Side-chain swaps in a minibinder against a DUF448 domain-containing protein

The target, a DUF448 domain-containing protein from Campylobacterota: MCVVCRGRFPQRELLRLQCINKELRKWSGSGRSFYLCETCRNSPKLYKILSKICRVERERVKKLLKEIN

The starting minibinder, 89 residues long: GPPAEEEAEEEDGMSRREMALIRLAMFLANVEDMVSDSQQYILDRAFEEQKALFYSKARSISSVDALQDETDRDLDAGVARVRALVAAQ

Here is the predicted structure of the unmutated complex.
Amino acid sequence: MCVVCRGRFPQRELLRLQCINKELRKWSGSGRSFYLCETCRNSPKLYKILSKICRVERERVKKLLKEIN
Amino acid sequence: GPPAEEEAEEEDGMSRREMALIRLAMFLANVEDMVSDSQQYILDRAFEEQKALFYSKARSISSVDALQDETDRDLDAGVARVRALVAAQ
Repeated sequence: MCVVCRGRFPQRELLRLQCINKELRKWSGSGRSFYLCETCRNSPKLYKILSKICRVERERVKKLLKEIN
Repeated sequence: GPPAEEEAEEEDGMSRREMALIRLAMFLANVEDMVSDSQQYILDRAFEEQKALFYSKARSISSVDALQDETDRDLDAGVARVRALVAAQ
């Protein structure tokens, strides 16, 4: 389930992410994770939601997300 | 009078209900691949239990930071409970 739109998608179509030490990264294979669908990568709500998940400022989220892509 | 939820300063703070929904989506993401189709009832039950817990905490905890801390703990505990139930099958 995408964390932004809460839509259900095949897991292979979703980007799987995690927050470790206030760093947003691709999921390493263990620990708490969440999913982001392709459409919601451009959602106006994206940075607010990721900021609350990782507990970092939105500007930091923008930078970290660019590094994943 | 009309609601004031459109104020930009209030939009910087996420509502407690939205935080509960985010945690619920994260919970599902961590458990949905643990079960076969025949075991879906395990997820359905756990999802409703987790949803009730998250919403109850969202109503009773006024601090955003405390709510996030407690719902993160509840998420991890819920994932562990589903994992244990599936392993016992």

The target site combines hydrophobic residues (M1, V3, F34, Y35, I49, I53) with positively charged ones (R6, R8, R16, R32, K45, K48, K52, R55). The binder meets it mainly through helix 2, the preceding loop and helix 4. All structures and outcomes here come from computation, not from experiment. Each step makes one swap in the binder and compares the variant with the current lead, the best design up to that point.

1. Does the D12→K variant show enhanced affinity over the current lead? Prediction: No, comparable. Binder loop residue D12 only grazes target K52 and R58, and lysine finds no lasting partner. With so little contact, the charge reversal seems to matter little, and the starting design remains the lead.

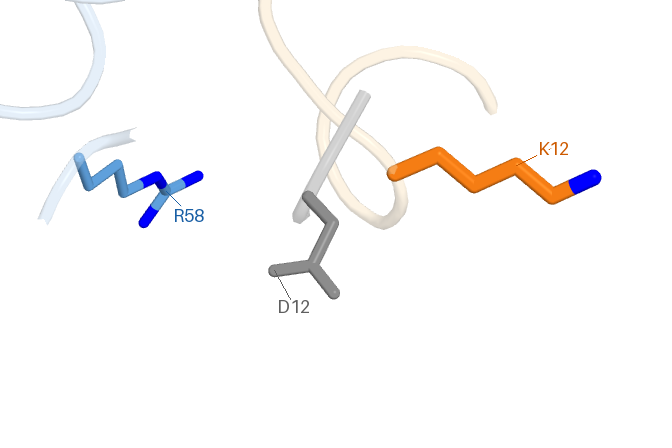
D12→K near target R58, with the old side chain in gray, the new one in orange and the target in blue. Each close-up shows one of several predicted models, with close polar atoms joined by dashes; the text counts only contacts that most of the models share.

2. How should the A29→W variant be ranked against the current lead in binding the target? Prediction: Far below it. In binder helix 2, A29 rests against target Y35. With tryptophan the complex cannot be modelled reliably, so its contacts are unknown. The large indole ring probably does not fit where a methyl group sits.

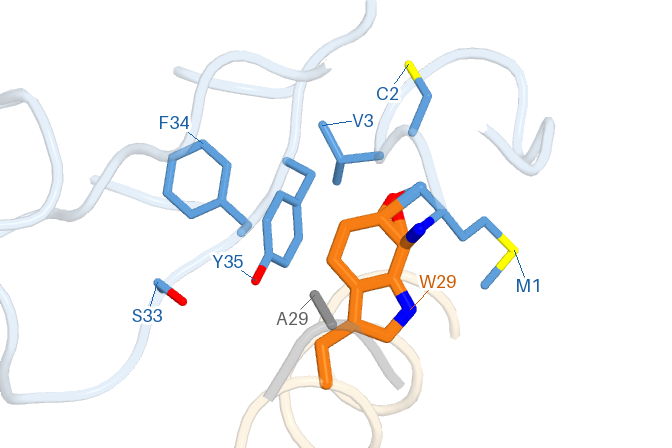
A29→W among target M1, C2, V3, S33, F34 and Y35.

3. Is D69→A deleterious to binding of the target? Prediction: No, it is neutral. D69, in binder helix 4, forms a salt bridge with target R55, which alanine merely brushes. The bridge may be dispensable because binder D72 also pairs with R55. The swap is not kept.

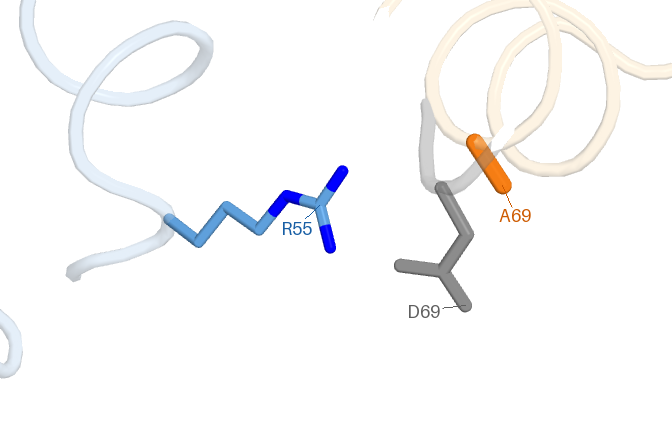
D69→A beside target R55.

4. Where does the A29→F variant land relative to the current lead? Prediction: Far below it. Phenylalanine replaces the small helix 2 side chain that meets target Y35, and no trustworthy arrangement of the complex emerges. The same result with both aromatic residues suggests that there is little spare room here, and alanine stays.

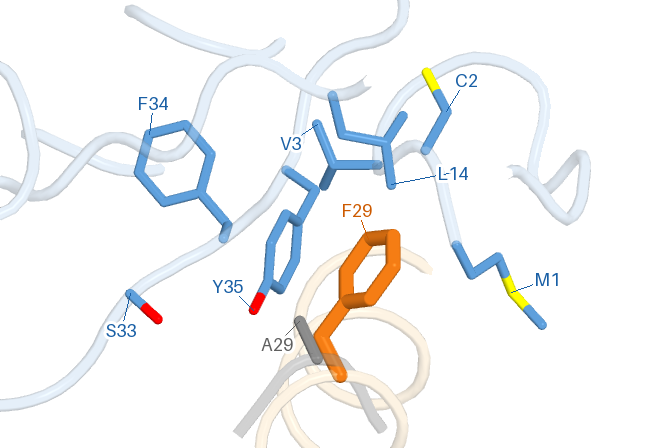
A29→F with target residues including V3, L14, F34 and Y35.

5. Relative to the current lead, is the D72→H variant a tighter or a looser binder of the target? Prediction: Looser. From binder helix 4, D72 lies against target R32 and forms salt bridges with both R32 and R55. The variant's placement is uncertain, but a mostly uncharged histidine is presumably a poor substitute for a carboxylate between arginines. Aspartate stays.

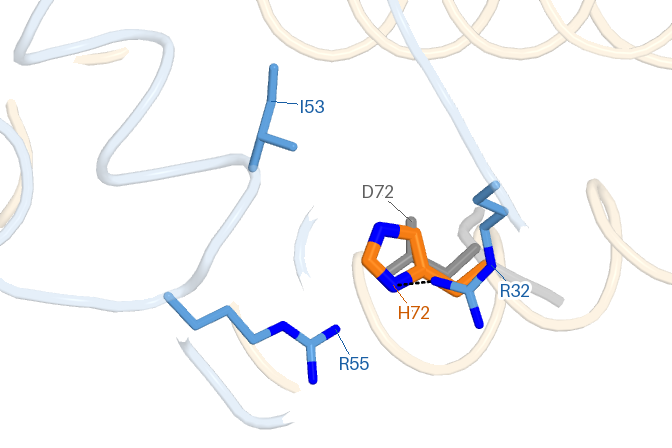
D72→H with target R32, I53 and R55.

6. Does the L21→D variant show enhanced affinity over the current lead? Prediction: Yes, greatly enhanced. L21, in binder helix 2, touches target R6 but cannot balance its charge. Aspartate keeps the contact and adds a salt bridge, the likely source of the gain. Elsewhere, binder M19 and A25 settle against target K52 and M1 respectively, while some hydrogen bonds drop out. This variant becomes the current lead.

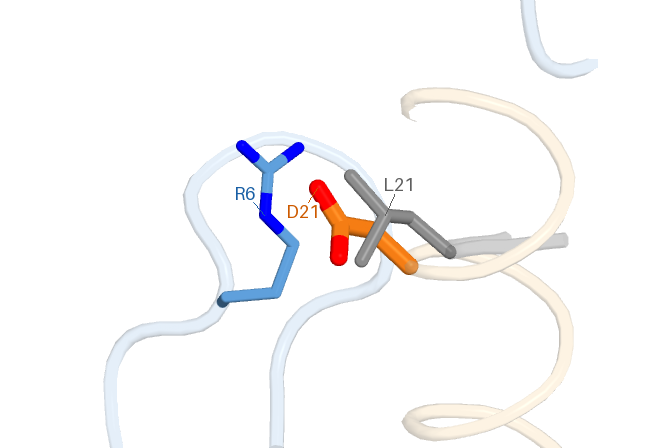
L21→D beside target R6.

7. How should the R23→I variant be ranked against the current lead in binding the target? Prediction: Level with it. R23, in binder helix 2, holds a positive charge near target R32 and R55. Isoleucine removes that charge but makes no stable contact, and a salt bridge that binder D12 forms with target R58 in the current lead is lost. Any relief from repulsion appears small or offset, and the swap is not kept.

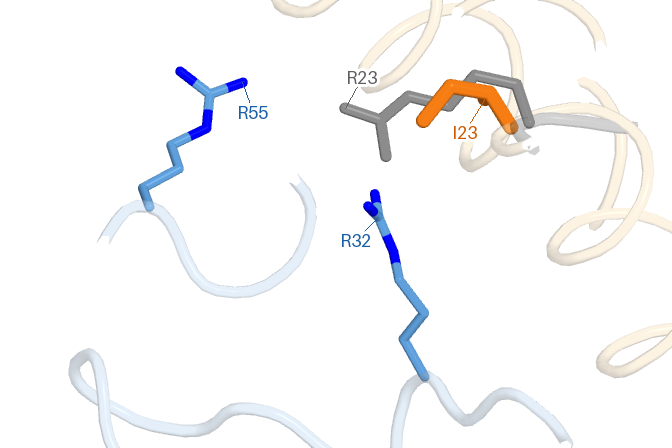
R23→I with target R32 and R55.

8. Is D12→R deleterious to binding of the target? Prediction: No, it is neutral. In the current lead, binder D12 holds target R58 through a salt bridge and a backbone hydrogen bond. Arginine only skims target K48 and R58, but binder E10 gains a backbone hydrogen bond to R58, which may compensate. The lead is unchanged.

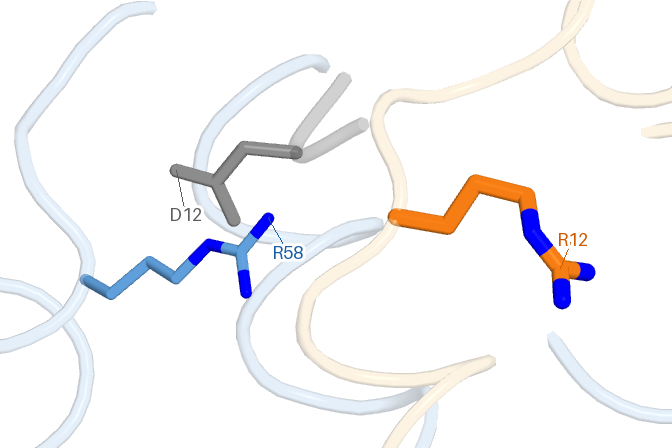
D12→R near target R58.

9. Where does the D21→E variant land relative to the current lead? Prediction: On par. Glutamate is one methylene longer, yet from helix 2 it keeps both the close contact and the salt bridge with target R6. Negative charge seems to count for more than exact reach here. D21 is retained.

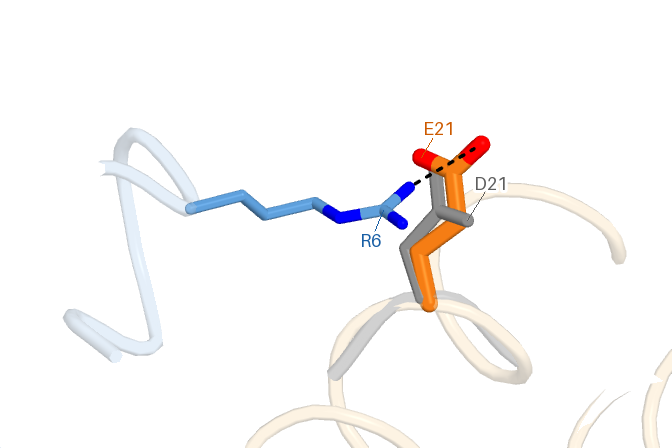
D21→E beside target R6.

10. Relative to the current lead, is the L28→F variant a tighter or a looser binder of the target? Prediction: Neither; affinity is about the same. L28, in binder helix 2, leans on target M1, and phenylalanine reaches target R8 as well. Binder F47 also comes to touch M1, but binder A29 and D33 lose their polar links to target R16. Gains and losses may cancel, and leucine stays.

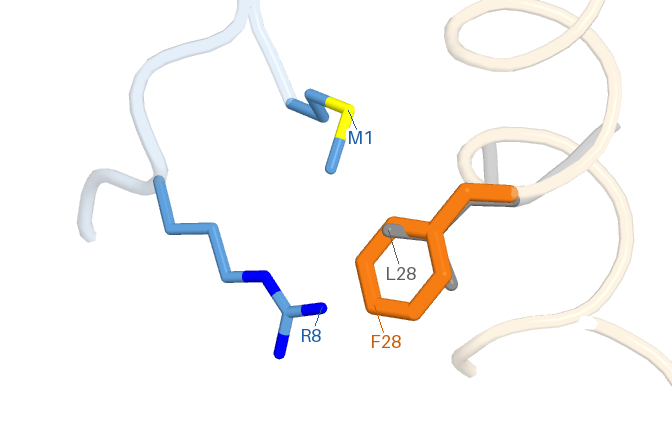
L28→F with target M1 and R8.

11. Does the D12→L variant show enhanced affinity over the current lead? Prediction: No, diminished. Leucine gives up the salt bridge and backbone hydrogen bond to target R58 and finds nothing in return. Losing the acid cannot be the whole reason, since arginine is tolerated in the same lead. This loop position may prefer a polar side chain of either charge, and D12 stays.

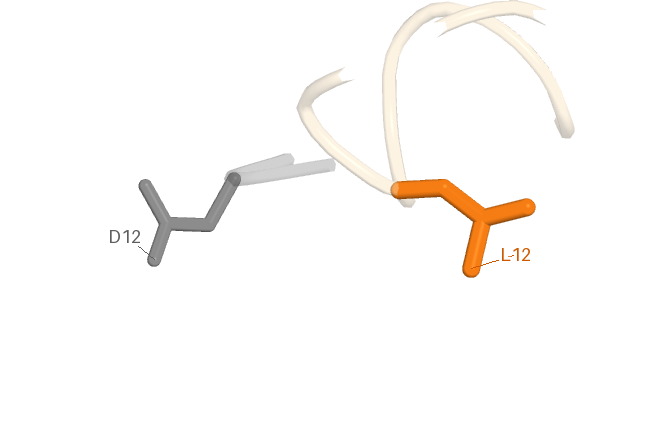
D12→L, with the old binder laid onto the new pose and no target residue near enough to draw.

12. How should the M14→Y variant be ranked against the current lead in binding the target? Prediction: Far below it. Binder loop residue M14 nestles among target K48, I49 and K52, whereas tyrosine meets only K52. Salt bridges from binder D12 to target R58 and from binder E18 to target K48 also disappear, as does the contact of binder A25 with target M1. Flexible methionine probably follows this helical surface better than a rigid ring can, and it stays.

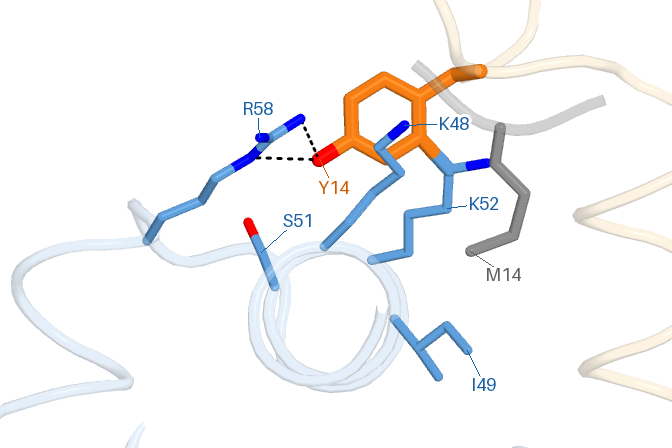
M14→Y with target K48, I49, S51, K52 and R58.

13. Is M14→H deleterious to binding of the target? Prediction: Yes, strongly deleterious. The variant yields no dependable model, so what becomes of the contacts with target K48, I49 and K52 is unknown. Like tyrosine, histidine puts a ring with polar atoms in place of a pliable nonpolar chain, which may explain both results. M14 is retained.

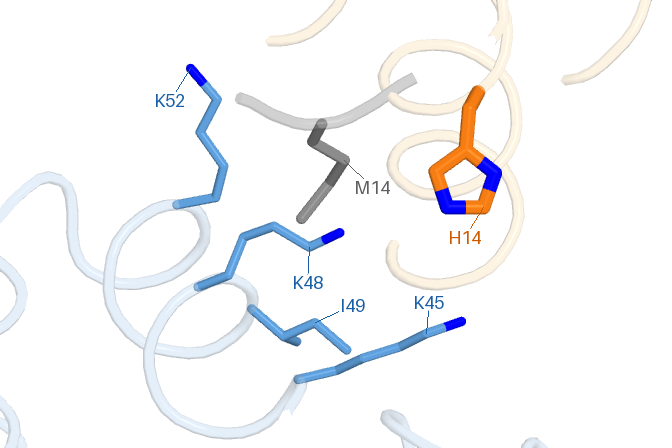
M14→H laid onto the earlier design's pose, with target K45, K48, I49 and K52.

14. Where does the D33→A variant land relative to the current lead? Prediction: Below it. D33, in the loop after binder helix 2, hydrogen-bonds to target Q11 and forms a salt bridge with target R16. Alanine does neither, and the backbone hydrogen bond from binder A29 to R16 goes too. New links from binder N30 to target S33 and from binder E32 to target R8 apparently fall short of compensating, so D33 stays.

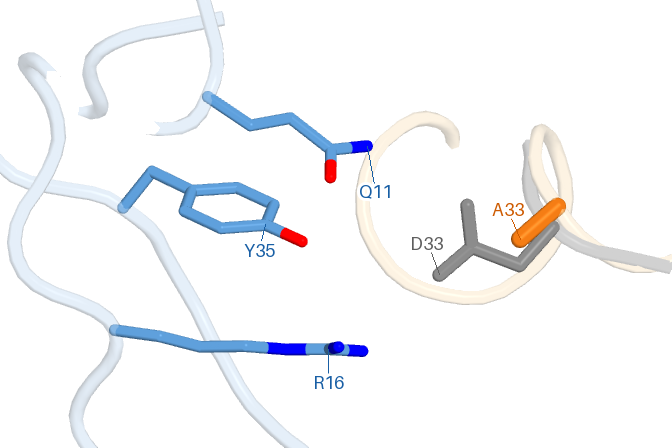
D33→A with target Q11, R16 and Y35.

15. Relative to the current lead, is the G13→L variant a tighter or a looser binder of the target? Prediction: Much looser. Binder loop residue G13 has only glancing contact with target K48, and the variant cannot be placed with confidence, so contacts do not explain the result. Glycine may permit a backbone shape that positions its neighbor M14. It is retained.

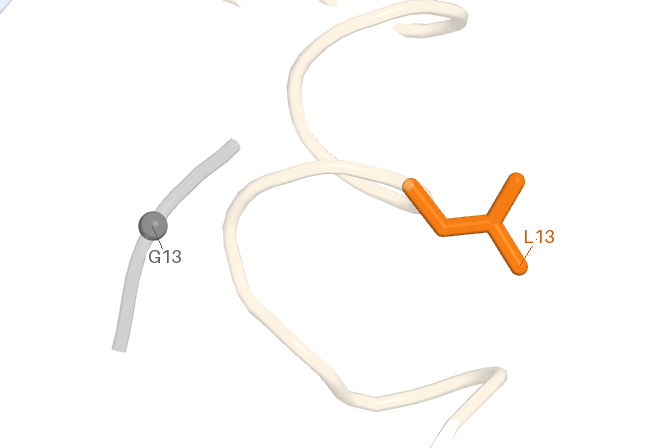
G13→L laid onto the earlier design's pose, with no target residue near enough to draw.

16. Does the N30→D variant show enhanced affinity over the current lead? Prediction: Yes, enhanced. N30, in binder helix 2, lies against target R32 and hydrogen-bonds to the backbone of target S33. Aspartate, similar in shape but charged, trades these for a salt bridge with R32. Binder R23 also no longer sits near the like charge of target R55. These changes seem to outweigh the loss of binder D12's salt bridge with target R58 and binder D72's backbone hydrogen bond to R32. The swap is kept.

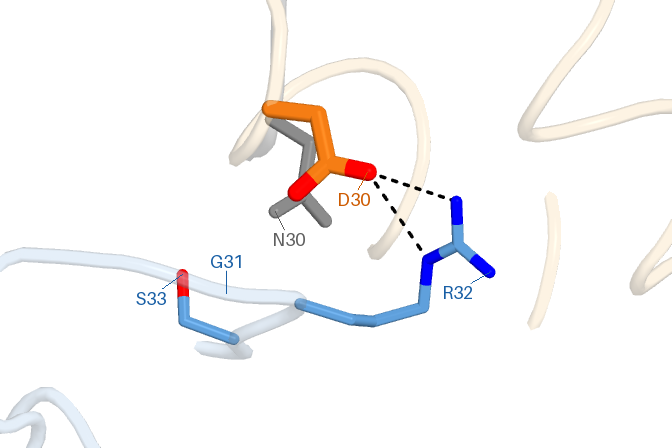
N30→D with target G31, R32 and S33.

The best design overall carries L21→D and N30→D. It is predicted to bind far better than the start, and its interface is modelled with confidence.

Its sequence: GPPAEEEAEEEDGMSRREMADIRLAMFLADVEDMVSDSQQYILDRAFEEQKALFYSKARSISSVDALQDETDRDLDAGVARVRALVAAQ

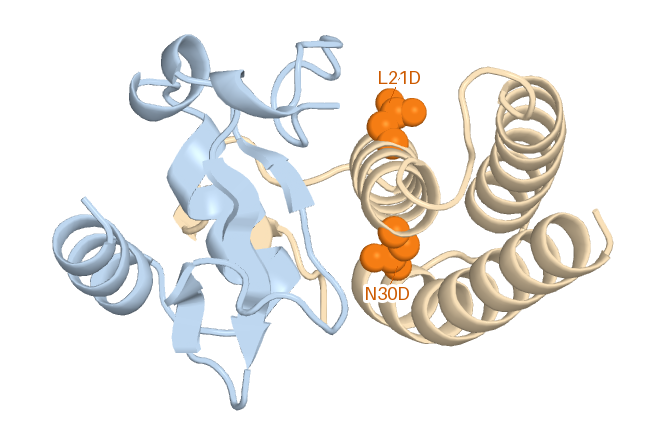
The whole final complex, with the target in pale blue, the binder in pale orange and the side chains changed by L21→D and N30→D as orange spheres.

What does this target want from a binder? The predictions favor acidic side chains placed against its arginines. Binder position 21 takes aspartate or glutamate against target R6, while binder D30 pairs with target R32, D33 with target R16, and D72 with target R55. Not every charge counts equally: removing the charge of binder D69 or R23 changes little.

Alongside these pairs, the models keep a nonpolar contact surface. Binder M14 lies on target K48, I49 and K52, where a flexible hydrophobic chain is favored. Small A29 fits against target Y35, and position 28 accepts leucine or phenylalanine against target M1. Binder I22 and M26 together cover target F34, I49 and I53, though no swap tests them.

The predictions argue against aromatic bulk at binder position 29, tyrosine or histidine at 14, leucine in place of G13 or of a polar residue at 12, and giving up the acids at 33 and 72.